# Designing a nanobody against a Vibrio acetyltransferase

The target is ribosomal-protein-S5p-alanine acetyltransferase from Vibrio.

Target sequence: MGAKRDAGFFQVDTWASKLLKLEELHRLGLAYYCLIFDADTKEMKGTVSFSNLVRFPFHSCNLGYSLAEDAQGQGYMRRALSMAIPYMFEYQNMHRIAASYMPHNKRSEAVLENMGFEREGFAKDYLLINGKWEDHILTSLHNPNWKQA

Starting nanobody, numbered sequentially along the chain: QVQLVESGGGVVQTGDSLMLSCTVSGHISSNYWMGWFRQTPRKQREFVAAIKASGGSTIYGNSVKGRFTVSRDNAKNMVYLRMNSLKPEDTAVYFCAVMLILLSPEVILVTLLYWGQGTQVTVSS

Folding the sequences together gives this model.
């Protein structure tokens, strides 16, 4: 699926129609879509997506995510990624997870740095966001325990 | 492949009970959860309830805890949602789903692996 506006900023309430479109991708093992809930209140706080899964020879996928506005700055995304990334590495045996963000998006920068993503490049006019082609910083995280089948 | 079919939705009055059923065809890993998600008329997505495919552990959303019960019949590969003391706020499309659930003290992460078409529940005041 196409890339999101930023790695962290999407509306949770538009999610239902995405599920219908994602059914085929999930069935084929090409995408995983995770919902984030607070463990005490059970309120939905955001989403994590892994898309563009390519097996041999890349064994890679793209990370996207979003938080509800009232969930920002409270550690939800860090906690969610700390569970979701090991799942992708251990159970889906991904070698690499890629993520990108617009240079001014300091929240996404901080989330990705906290999770250990390293900058790999700069993509000019990478994504069409709100009618404008936006530059992105490209990052990745690699699986230290990847196993050849 | 796995297919899920919901039934039992309808129009009821405040205070009524209703039971939703979900038939699951195909093999489901014992590590997965089966359960229910709903989308309200305001397009809010809510976790409702889930039961682990093995062992019988359950999780309930706070707005339904104490009123709704999730259960399953292993022999028929079915999941049920018994909804008691229904309120207008329970009006939603209810989706049956097979889920991977990862738990921590602060966060529950739910991956929807398979889901059905949904069944409408409308609760009149």
């Amino acid at each position: 699926m196409g890339a999101k506006r930023d790695a962290g900023f999407f509306q949770v309430d538009t999610w239902a129609s995405k599920l219908l479109k994602l059914e085929e991708l999930h069935r084929l093992g090409l995408a995983y879509y995770c919902l984030i809930f607070d463990a005490d209140t059970k309120e939905m706080k955001g989403t994590v997506s892994f898309s563009n899964l390519v097996r041999f020879p890349f064994h890679s996928c793209n990370l996207g995510y979003s938080l509800a506005e009232d969930a920002q700055g409270q550690g939800y995304m860090r906690r969610a990624l700390s569970m979701a990334i090991p799942y992708m590495f251990e159970y889906q045996n991904m070698h690499r997870i890629a993520a990108s963000y617009m240079p001014h998006n300091k929240r996404s920068e901080a989330v990705l740095e906290n999770m250990g993503f390293e900058r790999e490049g700069f993509a000019k006019d990478y994504l069409l966001i709100n009618g404008k082609w936006e530059d992105h910083i490209l990052t990745s995280l690699h699986n230290p325990n990847w196993k050849q089948a | 492949q796995v297919q899920l079919v919901e039934s039992g939705g309808g129009v009821v009055q405040t205070g009524d009970s209703l039971m939703l059923s979900c038939t699951v065809s195909g093999h489901i890993s014992s590590n997965y959860w089966m359960g229910w998600f709903r989308q309200t008329p305001r397009k809010q997505r809510e976790f409702v309830a889930a039961i682990k495919a093995s062992g019988g552990s359950t999780i309930y959303g706070n707005s339904v805890k104490g009123r709704f019960t999730v259960s399953r019949d292993n022999a028929k590969n079915m999941v049920y949602l018994r909804m008691n003391s229904l309120k207008p706020e329970d009006t939603a499309v209810y989706f049956c789903a097979v889920m991977l659930i990862l738990l921590s003290p602060e966060v529950i992460l739910v991956t929807l692996l398979y889901w059905g078409q949904g069944t409408q529940v409308t609760v009149s005041s």

All structures and outcomes here come from computational prediction rather than from an assay.

## L102I/V107M

Q: What does L102I/V107M do in the binder's CDR3 loop?

A: Predicted affinity falls. Ile102 lies against target Met83, as leucine does, and Met107 adds target Ala80 to valine's contacts with Tyr76, Arg79 and Met83. However, binder Glu106 loses its salt bridge to target Arg79, and two framework contacts disappear, suggesting a shifted fit. The starting design remains the parent sequence.

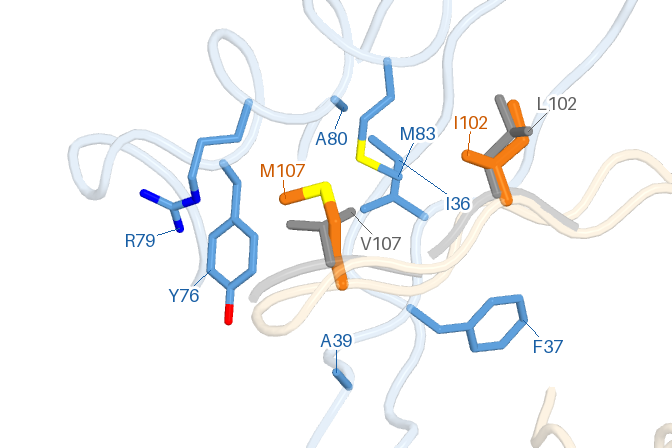
L102I/V107M near target Tyr76, Arg79, Ala80 and Met83, with old side chains gray, new ones orange and target residues blue. The close-ups each come from a single predicted structure, whose polar contacts are dashed; a bond that most other predictions lack is treated as absent in the text.

## V110F/L113Y

Q: How does the aromatic CDR3 pair V110F/L113Y fare?

A: It ranks lower. Phe110 retains valine's backbone hydrogen bond to target Leu35 and its contact with Phe37. Where leucine only grazes target His26, Tyr113 rests against His26 and Tyr32 and hydrogen-bonds to Tyr87. The cost may lie in the binder's framework, where Arg45 loses target Trp15 and Met44.

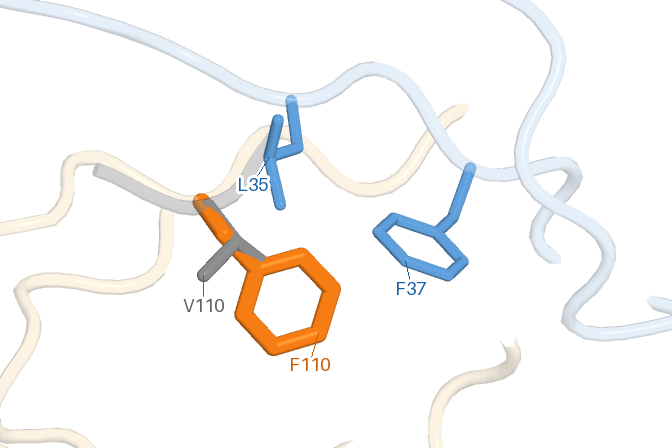
V110F beside target Leu35 and Phe37.

## I108T/L112K

Q: What happens when I108T/L112K makes CDR3 more polar?

A: The pair is predicted to diminish binding. Thr108 keeps the backbone bond to target Phe37 but gives up isoleucine's packing against Ala39 and Lys42. Lys112 trades a hydrogen bond to target His26 and contact with Leu35 for a salt bridge to Glu23. Binder Phe37 and Arg45 also lose contacts, and the new charge pair apparently cannot compensate.

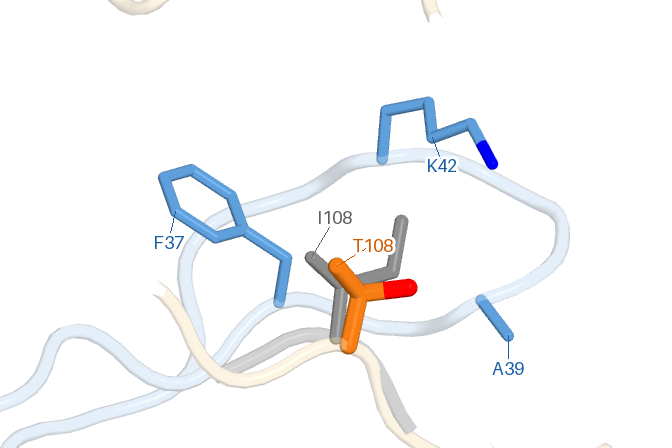
I108T near target Phe37, Ala39 and Lys42.

## S104M/I108L

Q: What is the effect of S104M/I108L?

A: Predicted affinity decreases sharply. Met104 reaches target Arg79 as well as serine's partner, Met83. Leu108 holds the backbone bond to target Phe37 but now leans on that residue instead of Ala39 and Lys42. Side-chain shape may matter at 108, though either swap could cause the drop.

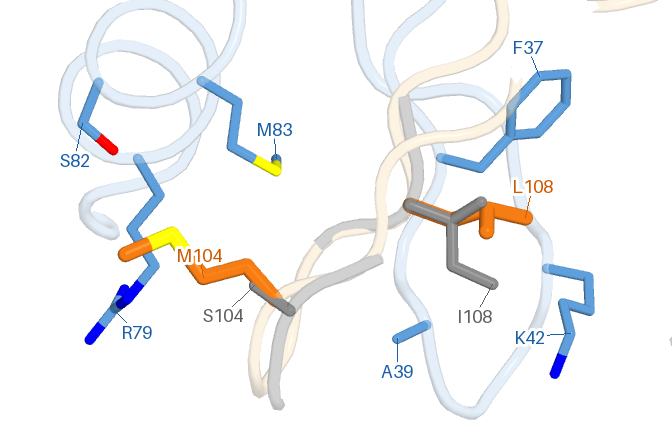
S104M/I108L among target Phe37, Ala39, Lys42, Arg79 and Met83.

## I108R/T111L

Q: Where does I108R/T111L rank?

A: It ranks below the parent sequence. Arg108 keeps its backbone bond but loses target Ala39 and brings a positive charge near target Lys42, which is probably unfavorable. Leu111 fits against target Tyr32, Cys34 and Tyr87, where threonine makes only glancing contact. Binder Leu112 and Leu113 gain backbone hydrogen bonds while Leu109 loses target Ile36, so the result may mix opposing effects.

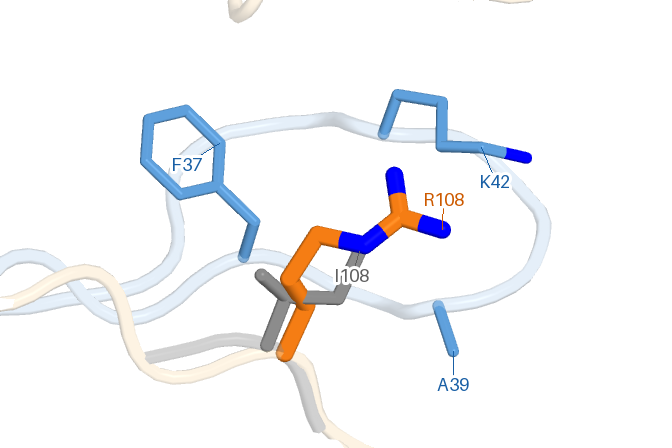
I108R near target Phe37, Ala39 and Lys42.

## L102W/L112F

Q: What comes of replacing two CDR3 leucines with rings in L102W/L112F?

A: Predicted affinity is essentially unchanged. Trp102 touches target Tyr87 in addition to Met83, and Phe112 preserves leucine's contacts with target His26 and Leu35. Elsewhere, contacts are both gained and lost. The rings seem to be tolerated together, but the parent sequence stays.

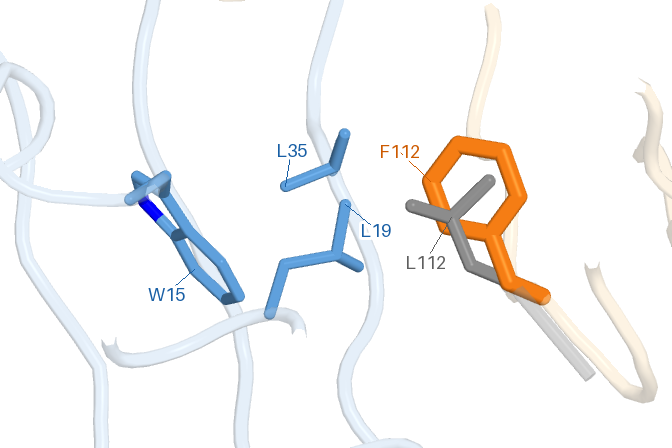
L112F near target Trp15, Leu19 and Leu35.

## S104D/L109D

Q: How does the binder respond to two acidic side chains, S104D/L109D?

A: It ranks far lower, and no reliable bound structure emerges. In the parent sequence, Ser104 touches target Met83, while Leu109 nestles among target Cys34, Ile36, Met83 and Ala84. Burying a charge in that nonpolar patch is the likelier problem, although this step cannot separate the swaps.

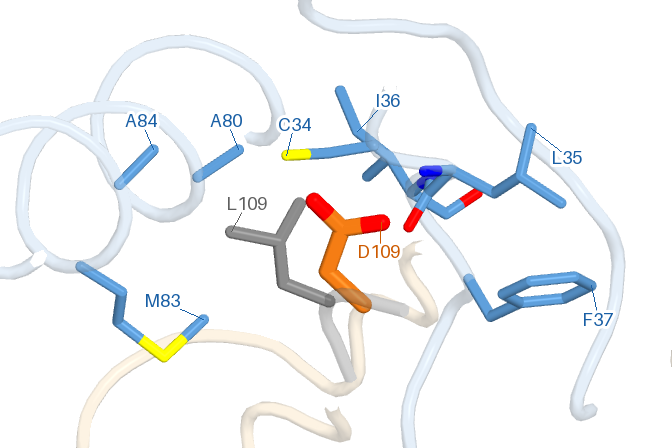
L109D laid onto the parent sequence's pose, among target Cys34, Ile36, Met83 and Ala84.

## S104V/V107M

Q: What does S104V/V107M do around target Met83?

A: Predicted affinity falls steeply, and the binder's placement is too uncertain to assign contacts. Both original residues touch target Met83, and Val107 also meets Tyr76 and Arg79. Met107 still allows a modelled complex in the first step, so branched Val104, or the combination, may disturb the loop.

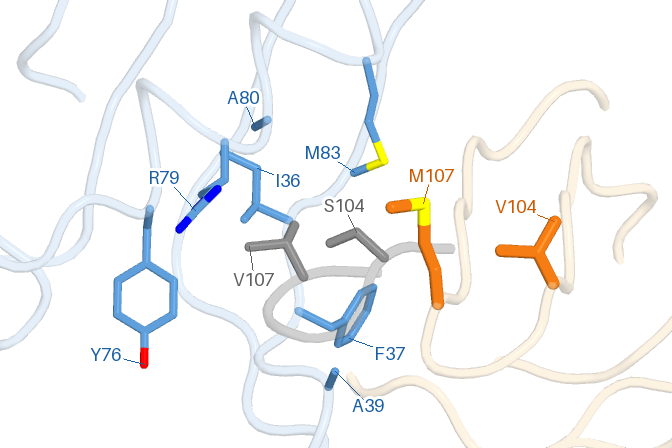
S104V/V107M overlaid on the parent sequence's pose, near target Tyr76, Arg79 and Met83.

## P105I/L109D

Q: What is the outcome of P105I/L109D?

A: The pair is predicted to diminish binding greatly, leaving no dependable model of the complex. Binder Pro105 only brushes target Ala39, though its ring may shape the loop. Asp109 again replaces the leucine in the nonpolar patch, and the same result with a different partner swap points toward that aspartate.

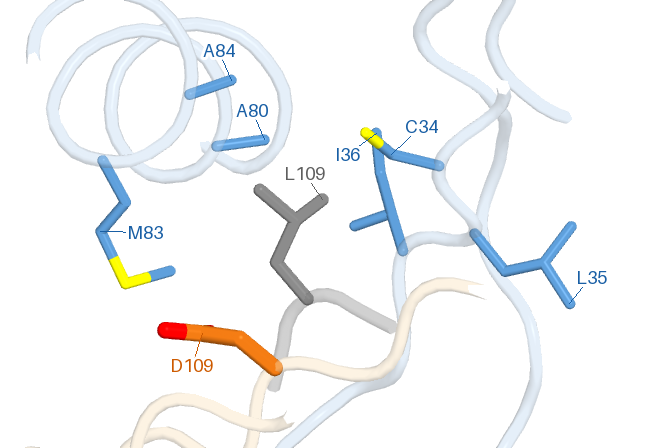
L109D superimposed on the parent sequence's pose, near target Cys34, Ile36, Met83 and Ala84.

## E106Y/V107I

Q: How does E106Y/V107I compare with the parent sequence?

A: It ranks about level and is not adopted. Tyr106 keeps the backbone bond to target Ala39 and lies against Arg79 in place of glutamate's salt bridge. Ile107 adds target Ile36 and Ala80 to valine's contacts. The extra packing may offset the lost charge pair.

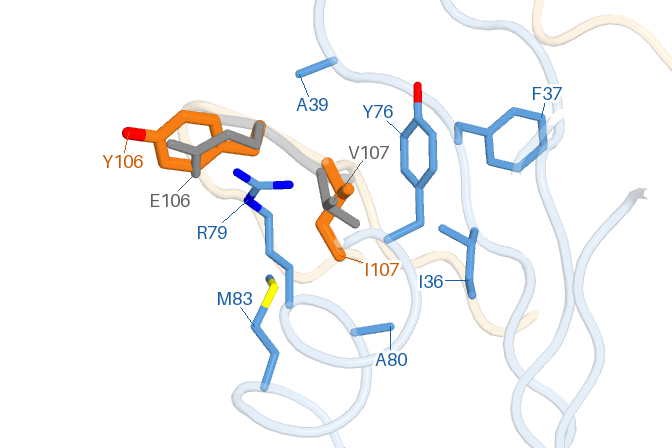
E106Y/V107I near target Ile36, Ala39, Tyr76, Arg79 and Met83.

## I108Y/T111G

Q: What follows from enlarging one side chain and removing another with I108Y/T111G?

A: Predicted affinity decreases. Tyr108 reproduces isoleucine's contacts with target Phe37, Ala39 and Lys42, and Gly111, like threonine, only skims target Tyr33 and Cys34. The contacts do not explain the loss, though glycine could loosen the loop.

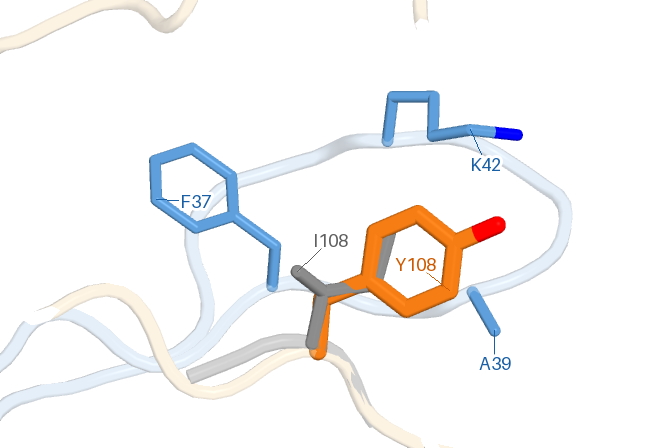
I108Y beside target Phe37, Ala39 and Lys42.

## P105S/V107F

Q: What does P105S/V107F bring?

A: The design ranks much lower. Ser105, like proline, hardly meets target Ala39. Phe107 adds target Ile36 and Ala80, reaching the same residues as the tolerated Ile107, so contacts alone give no explanation. The ring may be too bulky, or the loop may need proline's rigidity.

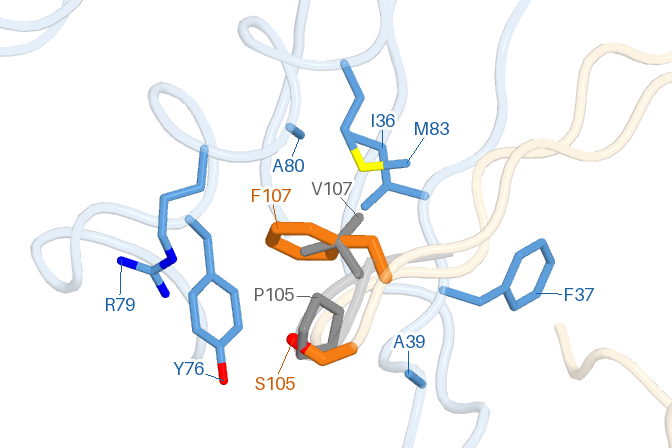
P105S/V107F near target Ile36, Ala39, Tyr76, Arg79 and Met83.

## S104T/E106F

Q: How does S104T/E106F affect the design?

A: Predicted affinity falls. Thr104 touches target Met83 as serine does. Phe106 keeps the backbone bond to target Ala39 but exchanges the Arg79 salt bridge for packing. Binder Leu112 gains a backbone bond to target Tyr33, while Leu109 loses Ile36. The lost charge pair or branching at 104 could be responsible.

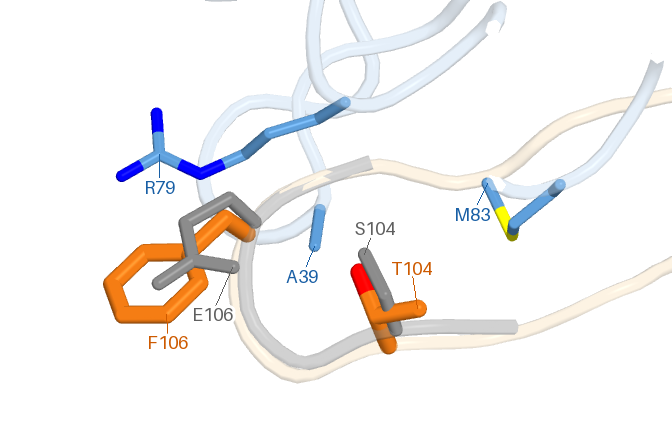
S104T/E106F beside target Ala39, Arg79 and Met83.

## V110Q/T111I

Q: What happens with the neighboring swaps V110Q/T111I?

A: Predicted affinity rises, and this design becomes the parent sequence. Gln110 maintains valine's contacts with target Leu35 and Phe37. Ile111 settles against target Cys34 and Tyr87, replacing threonine's marginal contact. Binder Leu112 gains packing and a backbone bond with target Tyr33, and Leu113's backbone bonds to His26, though binder Phe37, Leu109 and Trp115 each lose a contact.

Leu111 makes similar gains in the lower-ranked I108R/T111L design, where Arg108 may mask them. A nonpolar side chain at 111 plausibly seats this stretch of CDR3 better, but neither swap is tested alone.

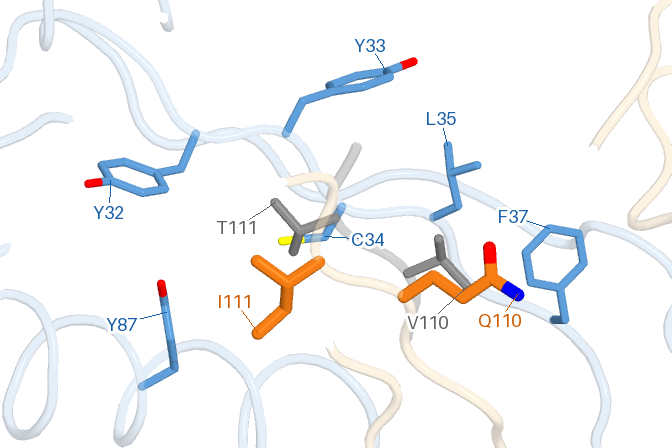
V110Q/T111I along target Tyr33, Cys34, Leu35, Phe37 and Tyr87.

## S104D/Q110V

Q: What does S104D/Q110V do to the new parent sequence?

A: It is predicted to boost binding and is carried forward. Asp104 keeps serine's contact with target Met83 and adds packing and a salt bridge with Arg79. Restored Val110 has the same partners as glutamine. In the framework, binder Phe37 regains target Phe37, Trp115 regains target Leu19, and Lys43 reaches target Val12.

The salt bridge is a plausible contributor, although both swaps share the result. Asp104's presence here also suggests that Asp109 drives the earlier S104D/L109D loss.

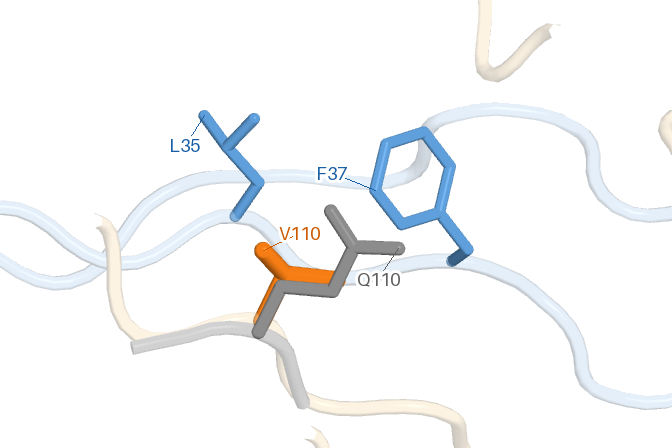
Q110V beside target Leu35 and Phe37.

## I59N/L100I

Q: How does I59N/L100I, spanning CDR2 and CDR3, fare?

A: It ranks lower, so the parent sequence stands. Ile59 rests against target Lys42, whereas Asn59 scarcely reaches it, and binder Asn62 loses its packing against target Thr41. Ile100 contacts target Tyr87 just as leucine does. Looser contact with the target's Thr41–Lys42 loop may account for the decrease.

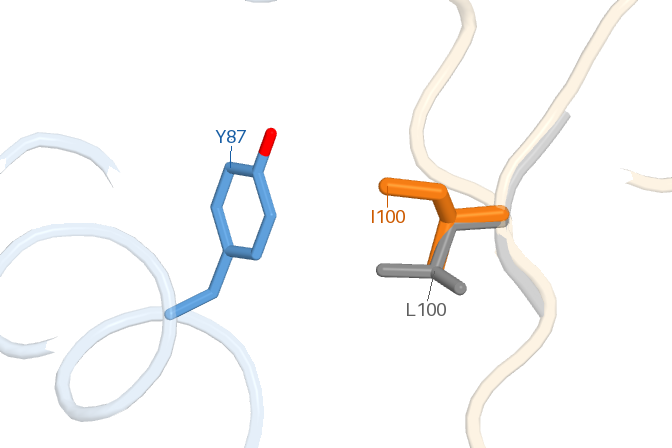
L100I beside target Tyr87.

## The final design

The best design carries S104D/T111I, with position 110 back to valine. It ranks far higher than the starting nanobody, and its interface is predicted with confidence.

Final sequence: QVQLVESGGGVVQTGDSLMLSCTVSGHISSNYWMGWFRQTPRKQREFVAAIKASGGSTIYGNSVKGRFTVSRDNAKNMVYLRMNSLKPEDTAVYFCAVMLILLDPEVILVILLYWGQGTQVTVSS

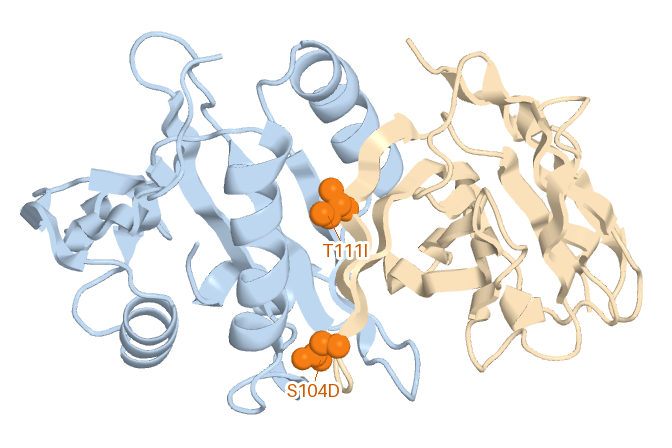
The final complex, with the target pale blue, the binder pale orange and the side chains at S104D/T111I as orange spheres.

## What this target wants

The predictions favor a CDR3 that runs alongside a target strand, with binder positions 108, 110 and 112 bonding backbone to backbone with target Phe37, Leu35 and Tyr33, and position 106 with Ala39 just beyond it. Binder Leu109 and Ile111 supply nonpolar packing around target Cys34, Met83, Ala84 and Tyr87. A compact branched side chain at 107 and an aspartate at 104 suit the helix bearing target Arg79 and Met83.

Outside CDR3, the favored design keeps binder Ile59 and Asn62 against the target's Asp40–Lys42 loop. Framework Phe37, Arg45, Phe47 and Trp115 cover a surface that includes target Trp15, Leu19, His26 and Phe37.

Because every step pairs two swaps, advice on single positions is an inference. The predictions argue most clearly against aspartate at binder position 109. They also favor keeping Ile108 and Pro105 and avoiding methionine or phenylalanine at 107, since every design with such changes ranks lower.